The target is an Apple domain-containing protein from Pleosporales.

Target sequence: MIASTFLLTAFAAFATAIPTSNVLSPRAGGPAAKPIPTTCTVSSPAYPTDTADATYQPADSTKDALVYYAYYSLDTDKTQLQKQCLEQCYGLGVTPPCVAAYWADNLVVPAGYYGGAGGNLATGCLMYNRTLETTDFVKATDGHATDAYVGDIKCPS

Starting binder sequence: IEEEMDAVDRRLYRRLQELIAEQEDGKYDDEIEDLFGRLIKRASERGSKRLENYIFEMMLKWAQENGVQLRAQ

All structures and binding effects described here were predicted by computation, and none was measured in an experiment.

## Design 1: position 72

The first replacement was alanine 72 to lysine, in the binder's C-terminal tail, where the alanine rested against Tyr68 and Tyr69 on a target strand. Predicted affinity stayed about the same, and the starting binder remained the best design so far. The lysine left those tyrosines for the target's Tyr114, lying against it and forming a backbone hydrogen bond. One set of contacts had apparently been traded for another of similar value.

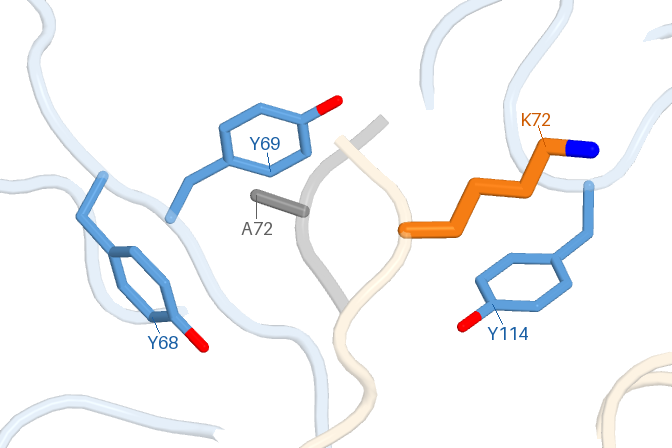
Alanine 72 to lysine near the target's Tyr68, Tyr69 and Tyr114, with the old side chain in gray, the new one in orange and target residues in blue. These views use one predicted model apiece and draw its polar contacts as dashes; the text follows the consensus of the predictions, so the two can differ.

## Design 2: position 33

In the binder's second helix, glutamate 33 was changed to arginine. The glutamate had both touched and hydrogen-bonded to Tyr114, in a target loop. By the model, this design was less likely to bind, and it was dropped. Arginine still touched Tyr114 but made no hydrogen bond, and contacts along the binder's tail shifted. A carboxylate can accept a hydrogen bond from a tyrosine hydroxyl, whereas arginine's side chain is a donor, which may explain the loss.

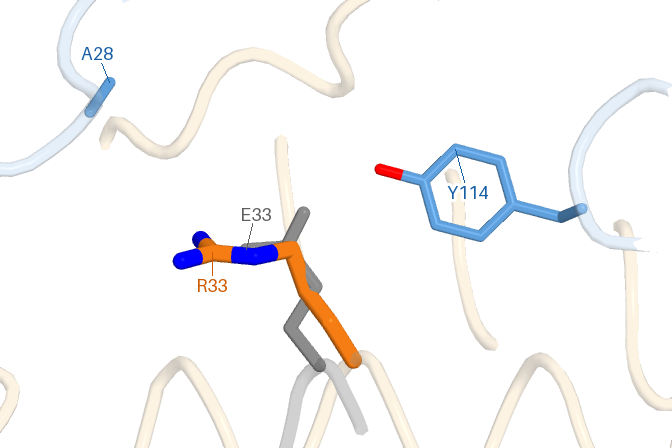
Glutamate 33 to arginine, with the target's Ala28 and Tyr114.

## Design 3: positions 27 and 72

Two binder replacements came together: lysine 27 to glutamate and alanine 72 to serine. Lys27, in a loop, had no lasting contact with the target, while Ala72 lay against the target's Tyr68 and Tyr69. Predicted affinity rose, making this the best design so far, and both replacements were carried forward.

Glu27 also stayed clear of the target. Ser72 kept the alanine's contacts and added a hydrogen bond to the backbone of Tyr69, and the binder's Gln69 gained contact with the target's Gly29. Because neither replacement was tested alone, the gain could not be assigned to either.

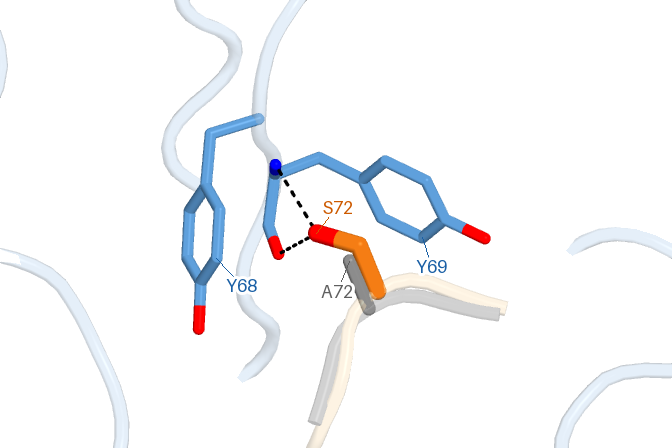
Alanine 72 to serine beside the target's Tyr68 and Tyr69.

## Design 4: positions 56 and 61

The binder's third helix received phenylalanine 56 to tyrosine and lysine 61 to phenylalanine. Phe56 had nestled against the target's Val109, Tyr113 and Asn120, and Lys61 had formed a salt bridge with the target's Asp75. Predicted affinity fell sharply, and the pair was discarded.

The model could not place this binder on the target with confidence, so there were no new contacts to interpret. An added hydroxyl might have fitted poorly at position 56, and phenylalanine at 61 could not form a salt bridge. Either or both could have been responsible.

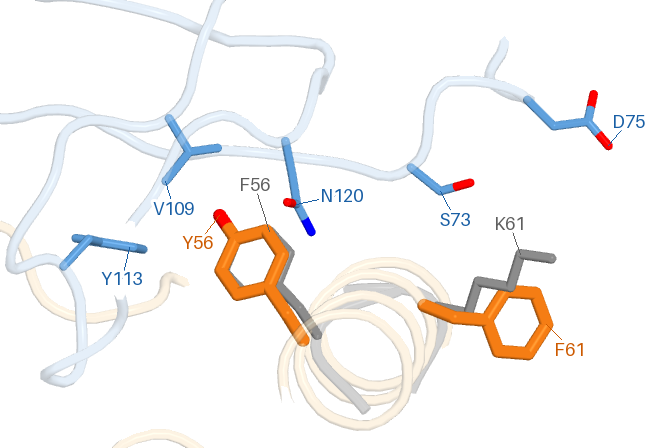
Phenylalanine 56 to tyrosine and lysine 61 to phenylalanine, with the target's Ser73, Asp75, Val109, Tyr113 and Asn120.

## Design 5: position 57

Next came glutamate 57 to methionine, also in the third helix. In the best design so far, this glutamate only grazed the target's Ser73. Predicted affinity hardly moved, and glutamate was retained. Methionine brushed the target's Leu121, while the binder's Asn53 picked up a hydrogen bond to the target's Asn120. With such light contact from either side chain, the choice between charged and hydrophobic seemed to matter little.

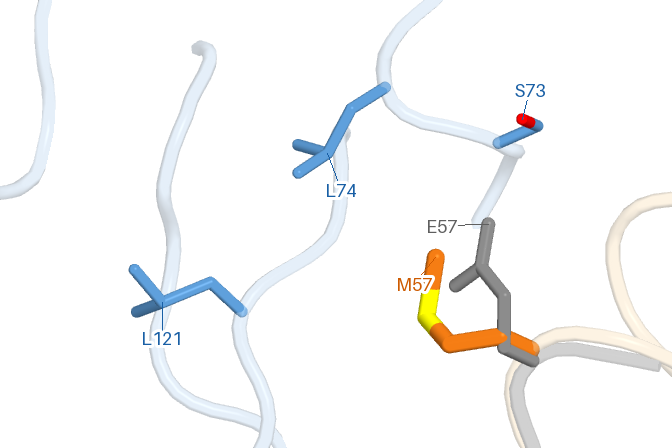
Glutamate 57 to methionine near the target's Ser73, Leu74 and Leu121.

## Design 6: position 53

Asparagine 53 to aspartate put a negative charge on a third-helix residue that made only slight contact with the target's Asn120. The model found the design about as likely to bind as before, so it was not adopted. Aspartate touched Asn120 just as lightly. The two side chains have nearly the same shape, and the charge evidently found no partner.

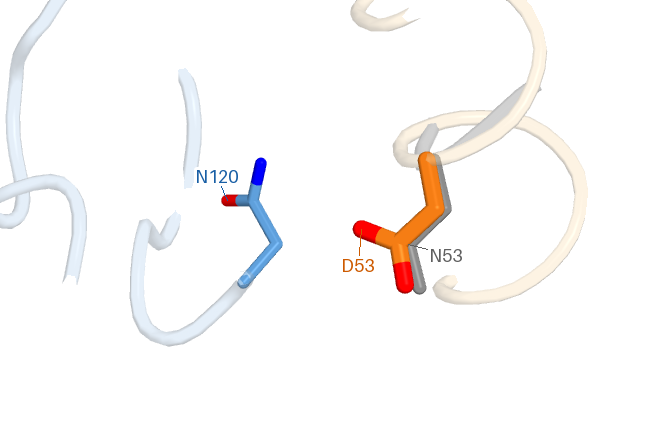
Asparagine 53 to aspartate beside the target's Asn120.

## Design 7: position 59

Methionine 59, which lay against the target's Tyr114 from the binder's third helix, was changed to isoleucine. Predicted affinity fell, and methionine stayed. Isoleucine also reached Tyr114, so the contacts alone did not explain the drop. Possibly the flexible methionine followed the aromatic ring more closely than a shorter, β-branched side chain could.

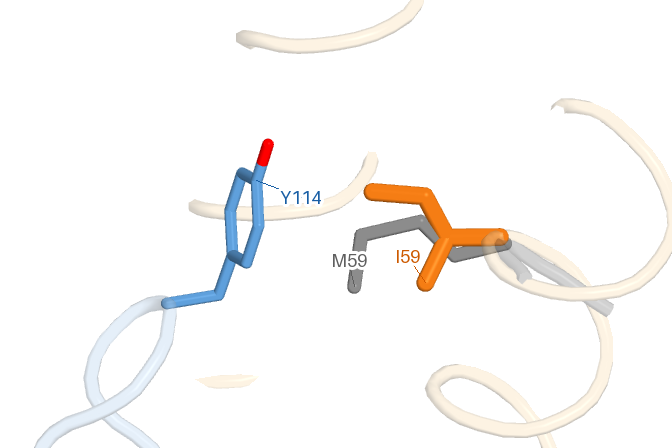
Methionine 59 to isoleucine next to the target's Tyr114.

## Design 8: position 49

The replacement here was lysine 49 to threonine, early in the third helix. Although this lysine had hydrogen-bonded to the backbone of the target's Gly118 in the starting complex, it had no persistent contact in the best design so far. Predicted affinity was essentially unchanged, and lysine was kept. Threonine did not engage the target either, suggesting that the position contributed little.

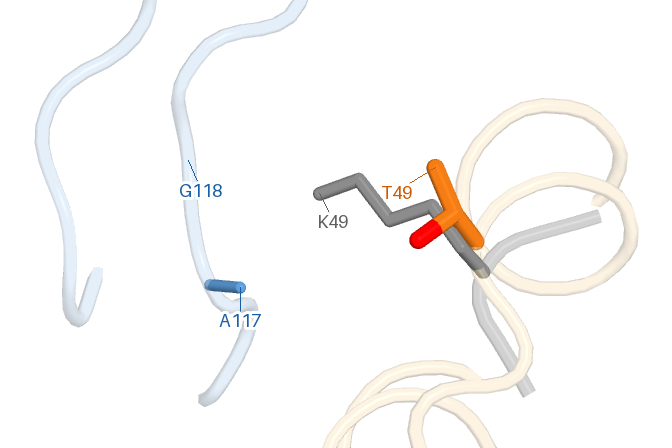
Lysine 49 to threonine near the target's Ala117 and Gly118.

## Design 9: position 67

At the start of the binder's tail, glycine 67 was changed to glutamate. The glycine's backbone had been hydrogen-bonded to the backbone of the target's Arg27. The design was neither more nor less likely to bind, by the model, and was set aside. Glutamate made only glancing contact with Arg27, with no salt bridge despite the opposite charges. The lost backbone bond was perhaps dispensable, or offset in a way the contacts did not reveal.

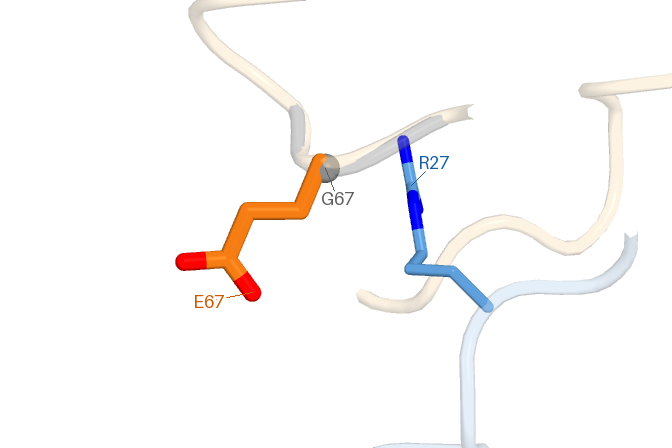
Glycine 67 to glutamate near the target's Arg27, with the old binder superimposed on the new pose.

## Design 10: position 69

Glutamine 69 to isoleucine altered the middle of the tail. The glutamine had lain against the target's Pro26, Gly29, Gly30 and Tyr68, shared a backbone hydrogen bond with Ala28, and hydrogen-bonded to the target's Tyr72 and Gln88. There was a large fall in predicted affinity, and the replacement was rejected.

Isoleucine was left with a contact to Gly30 and a backbone hydrogen bond to Arg27. Glutamine's amide can both donate and accept hydrogen bonds, and it had linked target residues from a strand and a helix. A shorter hydrocarbon side chain could not do this, which probably accounted for much of the loss.

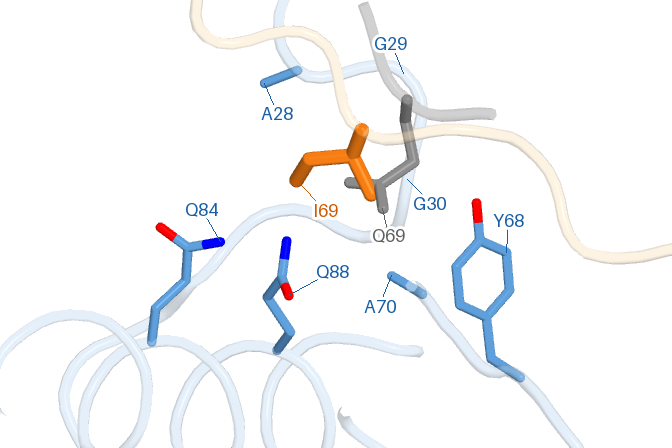
Glutamine 69 to isoleucine among the target's Ala28, Gly29, Gly30, Tyr68, Ala70, Gln84 and Gln88.

## Design 11: position 56

Phenylalanine 56 to asparagine changed the binder ring that sat against the target's Val109, Tyr113 and Asn120. By the model, the design was far less likely to bind, and phenylalanine stayed. No reliable bound arrangement emerged. A small polar side chain presumably could not cover this largely nonpolar patch. The result pointed to Phe56 as an anchor, though it did not establish whether tyrosine had caused the fall in design 4.

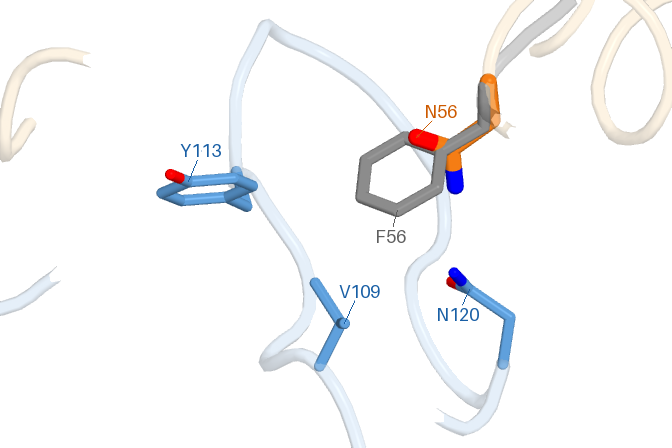
Phenylalanine 56 to asparagine, with the target's Val109, Tyr113 and Asn120.

## Design 12: position 69

Glutamine 69 to phenylalanine put an aromatic ring in place of the binder amide that hydrogen-bonded to the target's Tyr72 and Gln88. Predicted affinity fell, though less than with isoleucine, and glutamine was kept.

The ring spread across the target's Pro26, Gly30, Pro31, Ala32, Gln84 and Gln88, and the backbone found a hydrogen bond to Gly30. This broad packing may have softened the loss. Both nonpolar replacements, however, gave up the bonds to Tyr72 and Gln88, suggesting that filling the space was not enough.

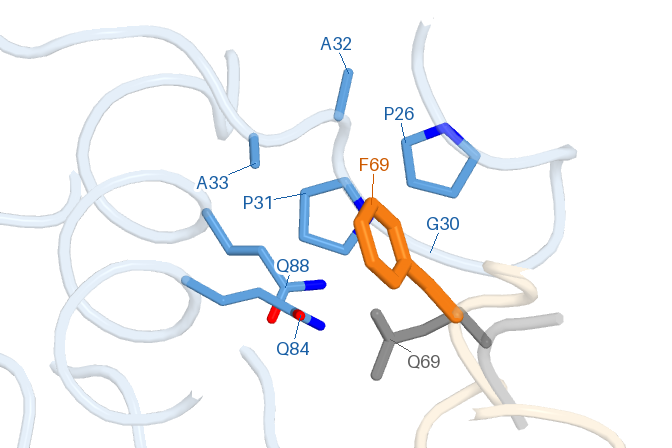
Glutamine 69 to phenylalanine among the target's Pro26, Gly30, Pro31, Ala32, Ala33, Gln84 and Gln88.

## Design 13: position 40

In the second helix, isoleucine 40 was changed to threonine. The isoleucine had pressed against the target's Tyr114. Predicted affinity dropped steeply, so the replacement went no further. Threonine only skimmed Tyr114, Gly115 and Gly116, and the binder's Gln69 lost its backbone bond to the target's Ala28. Both side chains are β-branched, but threonine is smaller and polar, so the likely cause was lost hydrophobic cover for the tyrosine ring.

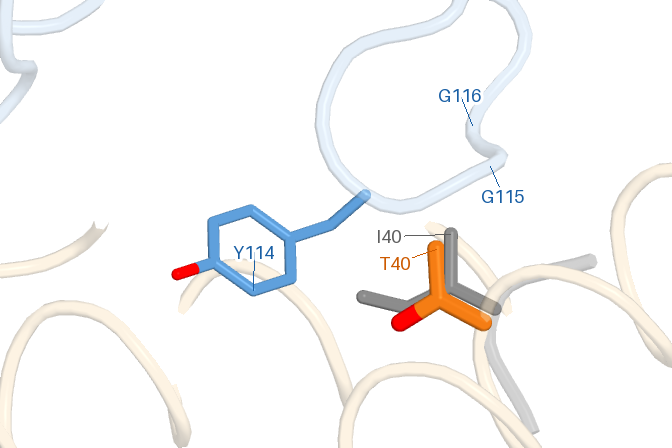
Isoleucine 40 to threonine beside the target's Tyr114, Gly115 and Gly116.

## Design 14: position 52

Glutamate 52 to tyrosine changed a third-helix residue that touched the target's Gly116 and Ala117 and hydrogen-bonded to the Ala117 backbone. The model rated this design more likely to bind. It became the best design so far, and Tyr52 was carried forward.

Tyrosine hydrogen-bonded to the backbone of the target's Gly118 and to Asn120, against which it also packed. Nearby, the binder's Ser44 gained packing on Ala117, while Phe56 lost its contact with Asn120. Glycine-rich loops leave their backbone accessible, and a flat ring tipped with a hydroxyl probably suited this surface by offering both packing and hydrogen bonds.

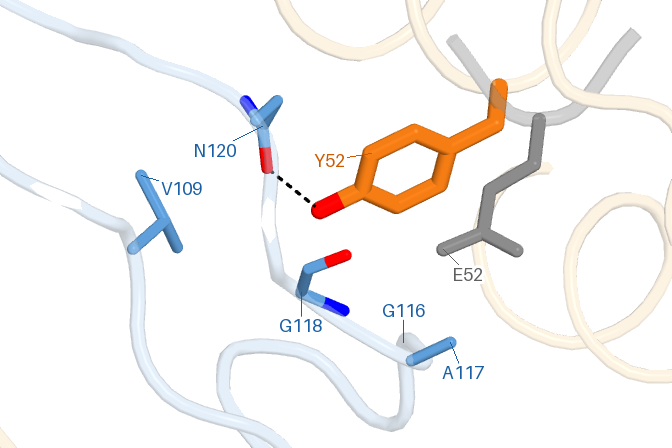
Glutamate 52 to tyrosine, with the target's Val109, Gly116, Ala117, Gly118 and Asn120.

## Design 15: position 20

Isoleucine 20 to leucine was made in the binder's first helix, where the isoleucine had no regular contact with the target. Predicted affinity held level, and isoleucine remained. Leucine was likewise out of contact, and exchanging similar hydrophobic residues away from the interface presumably disturbed little.

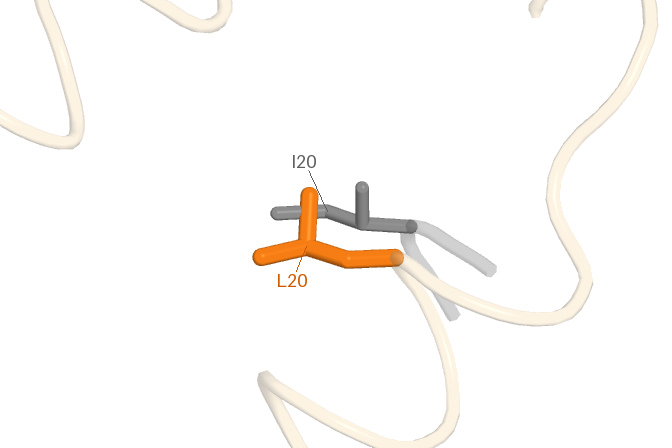
Isoleucine 20 to leucine, with no target residue near enough to be drawn.

## Design 16: positions 33 and 41

The second helix received glutamate 33 to tyrosine and lysine 41 to valine. Glu33 had touched and hydrogen-bonded to the target's Tyr114, and Lys41 had rested on the neighbouring Gly115. This design was much less likely to bind, by the model, and neither replacement was kept.

The new side chains touched the same target residues, but the hydrogen bond disappeared, and the binder's Ile40 and Leu70 both lost their packing on Tyr114. Gains elsewhere, including a salt bridge from the binder's Asp29 to the target's Arg27, evidently did not compensate. A loosened hold on Tyr114 would agree with design 2, although valine, which is poorly suited to helices, may also have contributed.

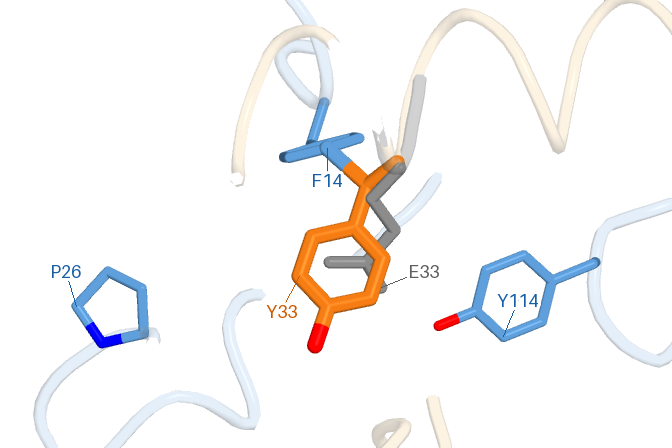
Glutamate 33 to tyrosine with the target's Phe14, Pro26 and Tyr114, the old binder superimposed on the new pose.

## Design 17: position 72

Serine 72 to proline changed the tail residue that lay against the target's Tyr68 and Tyr69 and hydrogen-bonded to the Tyr69 backbone. Predicted affinity rose, and the proline version took over as the best design so far.

Proline kept the packing on both tyrosines without the hydrogen bond, so that bond had not been essential. The binder's Leu70 and Arg71 also lost backbone bonds to the target, while its Asp29 gained a salt bridge to Arg27 and its Tyr52 settled against Gly116 and Gly118. Proline packs well on aromatic rings and restricts the backbone, so it may have steadied the tail in a favorable shape.

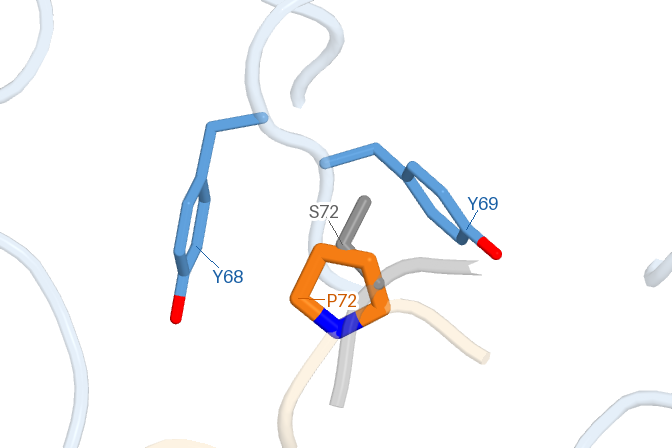
Serine 72 to proline beside the target's Tyr68 and Tyr69.

## Design 18: position 60

Leucine 60 to tyrosine enlarged a third-helix residue seated against the target's Tyr71, Tyr72 and Ser73. Predicted affinity fell a long way, and leucine was retained.

Tyrosine kept those contacts and also reached the target's Ala122. Elsewhere, however, the binder's Tyr52 lost its packing on Gly118, and its Gln64 and Gly67 lost hydrogen bonds to the target's Thr76 and Arg27, respectively. The larger ring may have nudged the helix out of position, costing more than the added contact was worth.

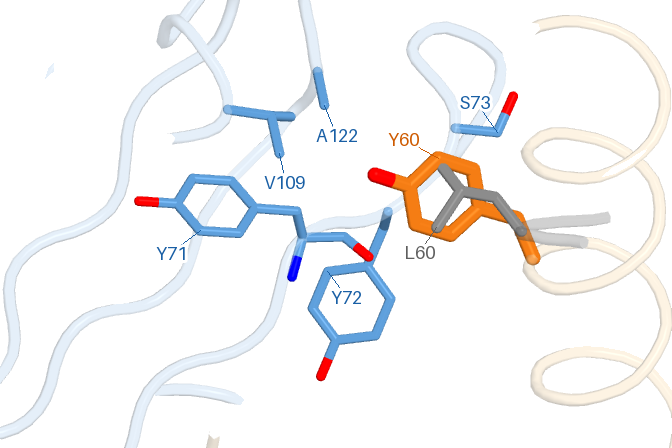
Leucine 60 to tyrosine among the target's Tyr71, Tyr72, Ser73, Val109 and Ala122.

## The final design

Design 17 was the best overall. It differed from the start by lysine 27 to glutamate, glutamate 52 to tyrosine and alanine 72 to proline, the last by way of serine. Its predicted affinity was far higher than the starting binder's, and its interface was modelled with confidence.

Final binder sequence: IEEEMDAVDRRLYRRLQELIAEQEDGEYDDEIEDLFGRLIKRASERGSKRLYNYIFEMMLKWAQENGVQLRPQ

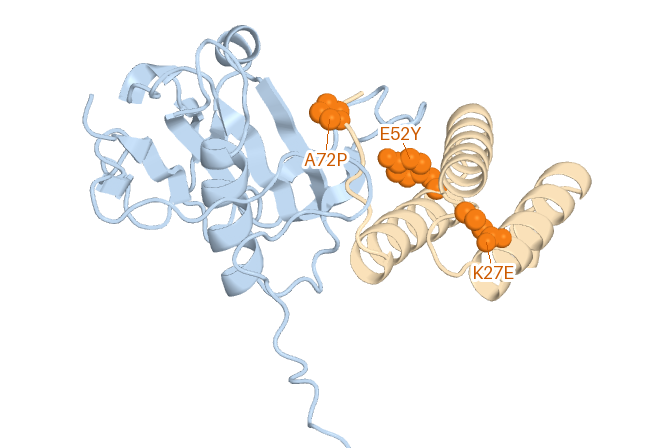
The whole final complex, with the target in pale blue, the binder in pale orange and the side chains that differ from the start as orange spheres.

## What this target wants from a binder

The predictions favored a close fit around the target's Tyr114, with hydrophobic cover from the binder's Ile40 and Met59 and a hydrogen bond from its Glu33. Along the third helix, they favored tyrosine at 52 to pack and hydrogen-bond near the target's Gly118 and Asn120, phenylalanine at 56 against Val109 and Tyr113, and leucine at 60 against Tyr71, Tyr72 and Ser73. In the binder's tail, they favored glutamine at 69 for its bonds to the target's Tyr72 and Gln88, and proline at 72 against Tyr68 and Tyr69.

Binder positions 20, 49, 53, 57 and 67 tolerated the replacements tried, without gaining from them. The predictions argued against small polar residues at 40 and 56, nonpolar residues at 69, arginine at 33, isoleucine at 59 and a bulky ring at 60. Added contacts did not reliably raise predicted affinity, particularly when they came at the cost of the existing fit.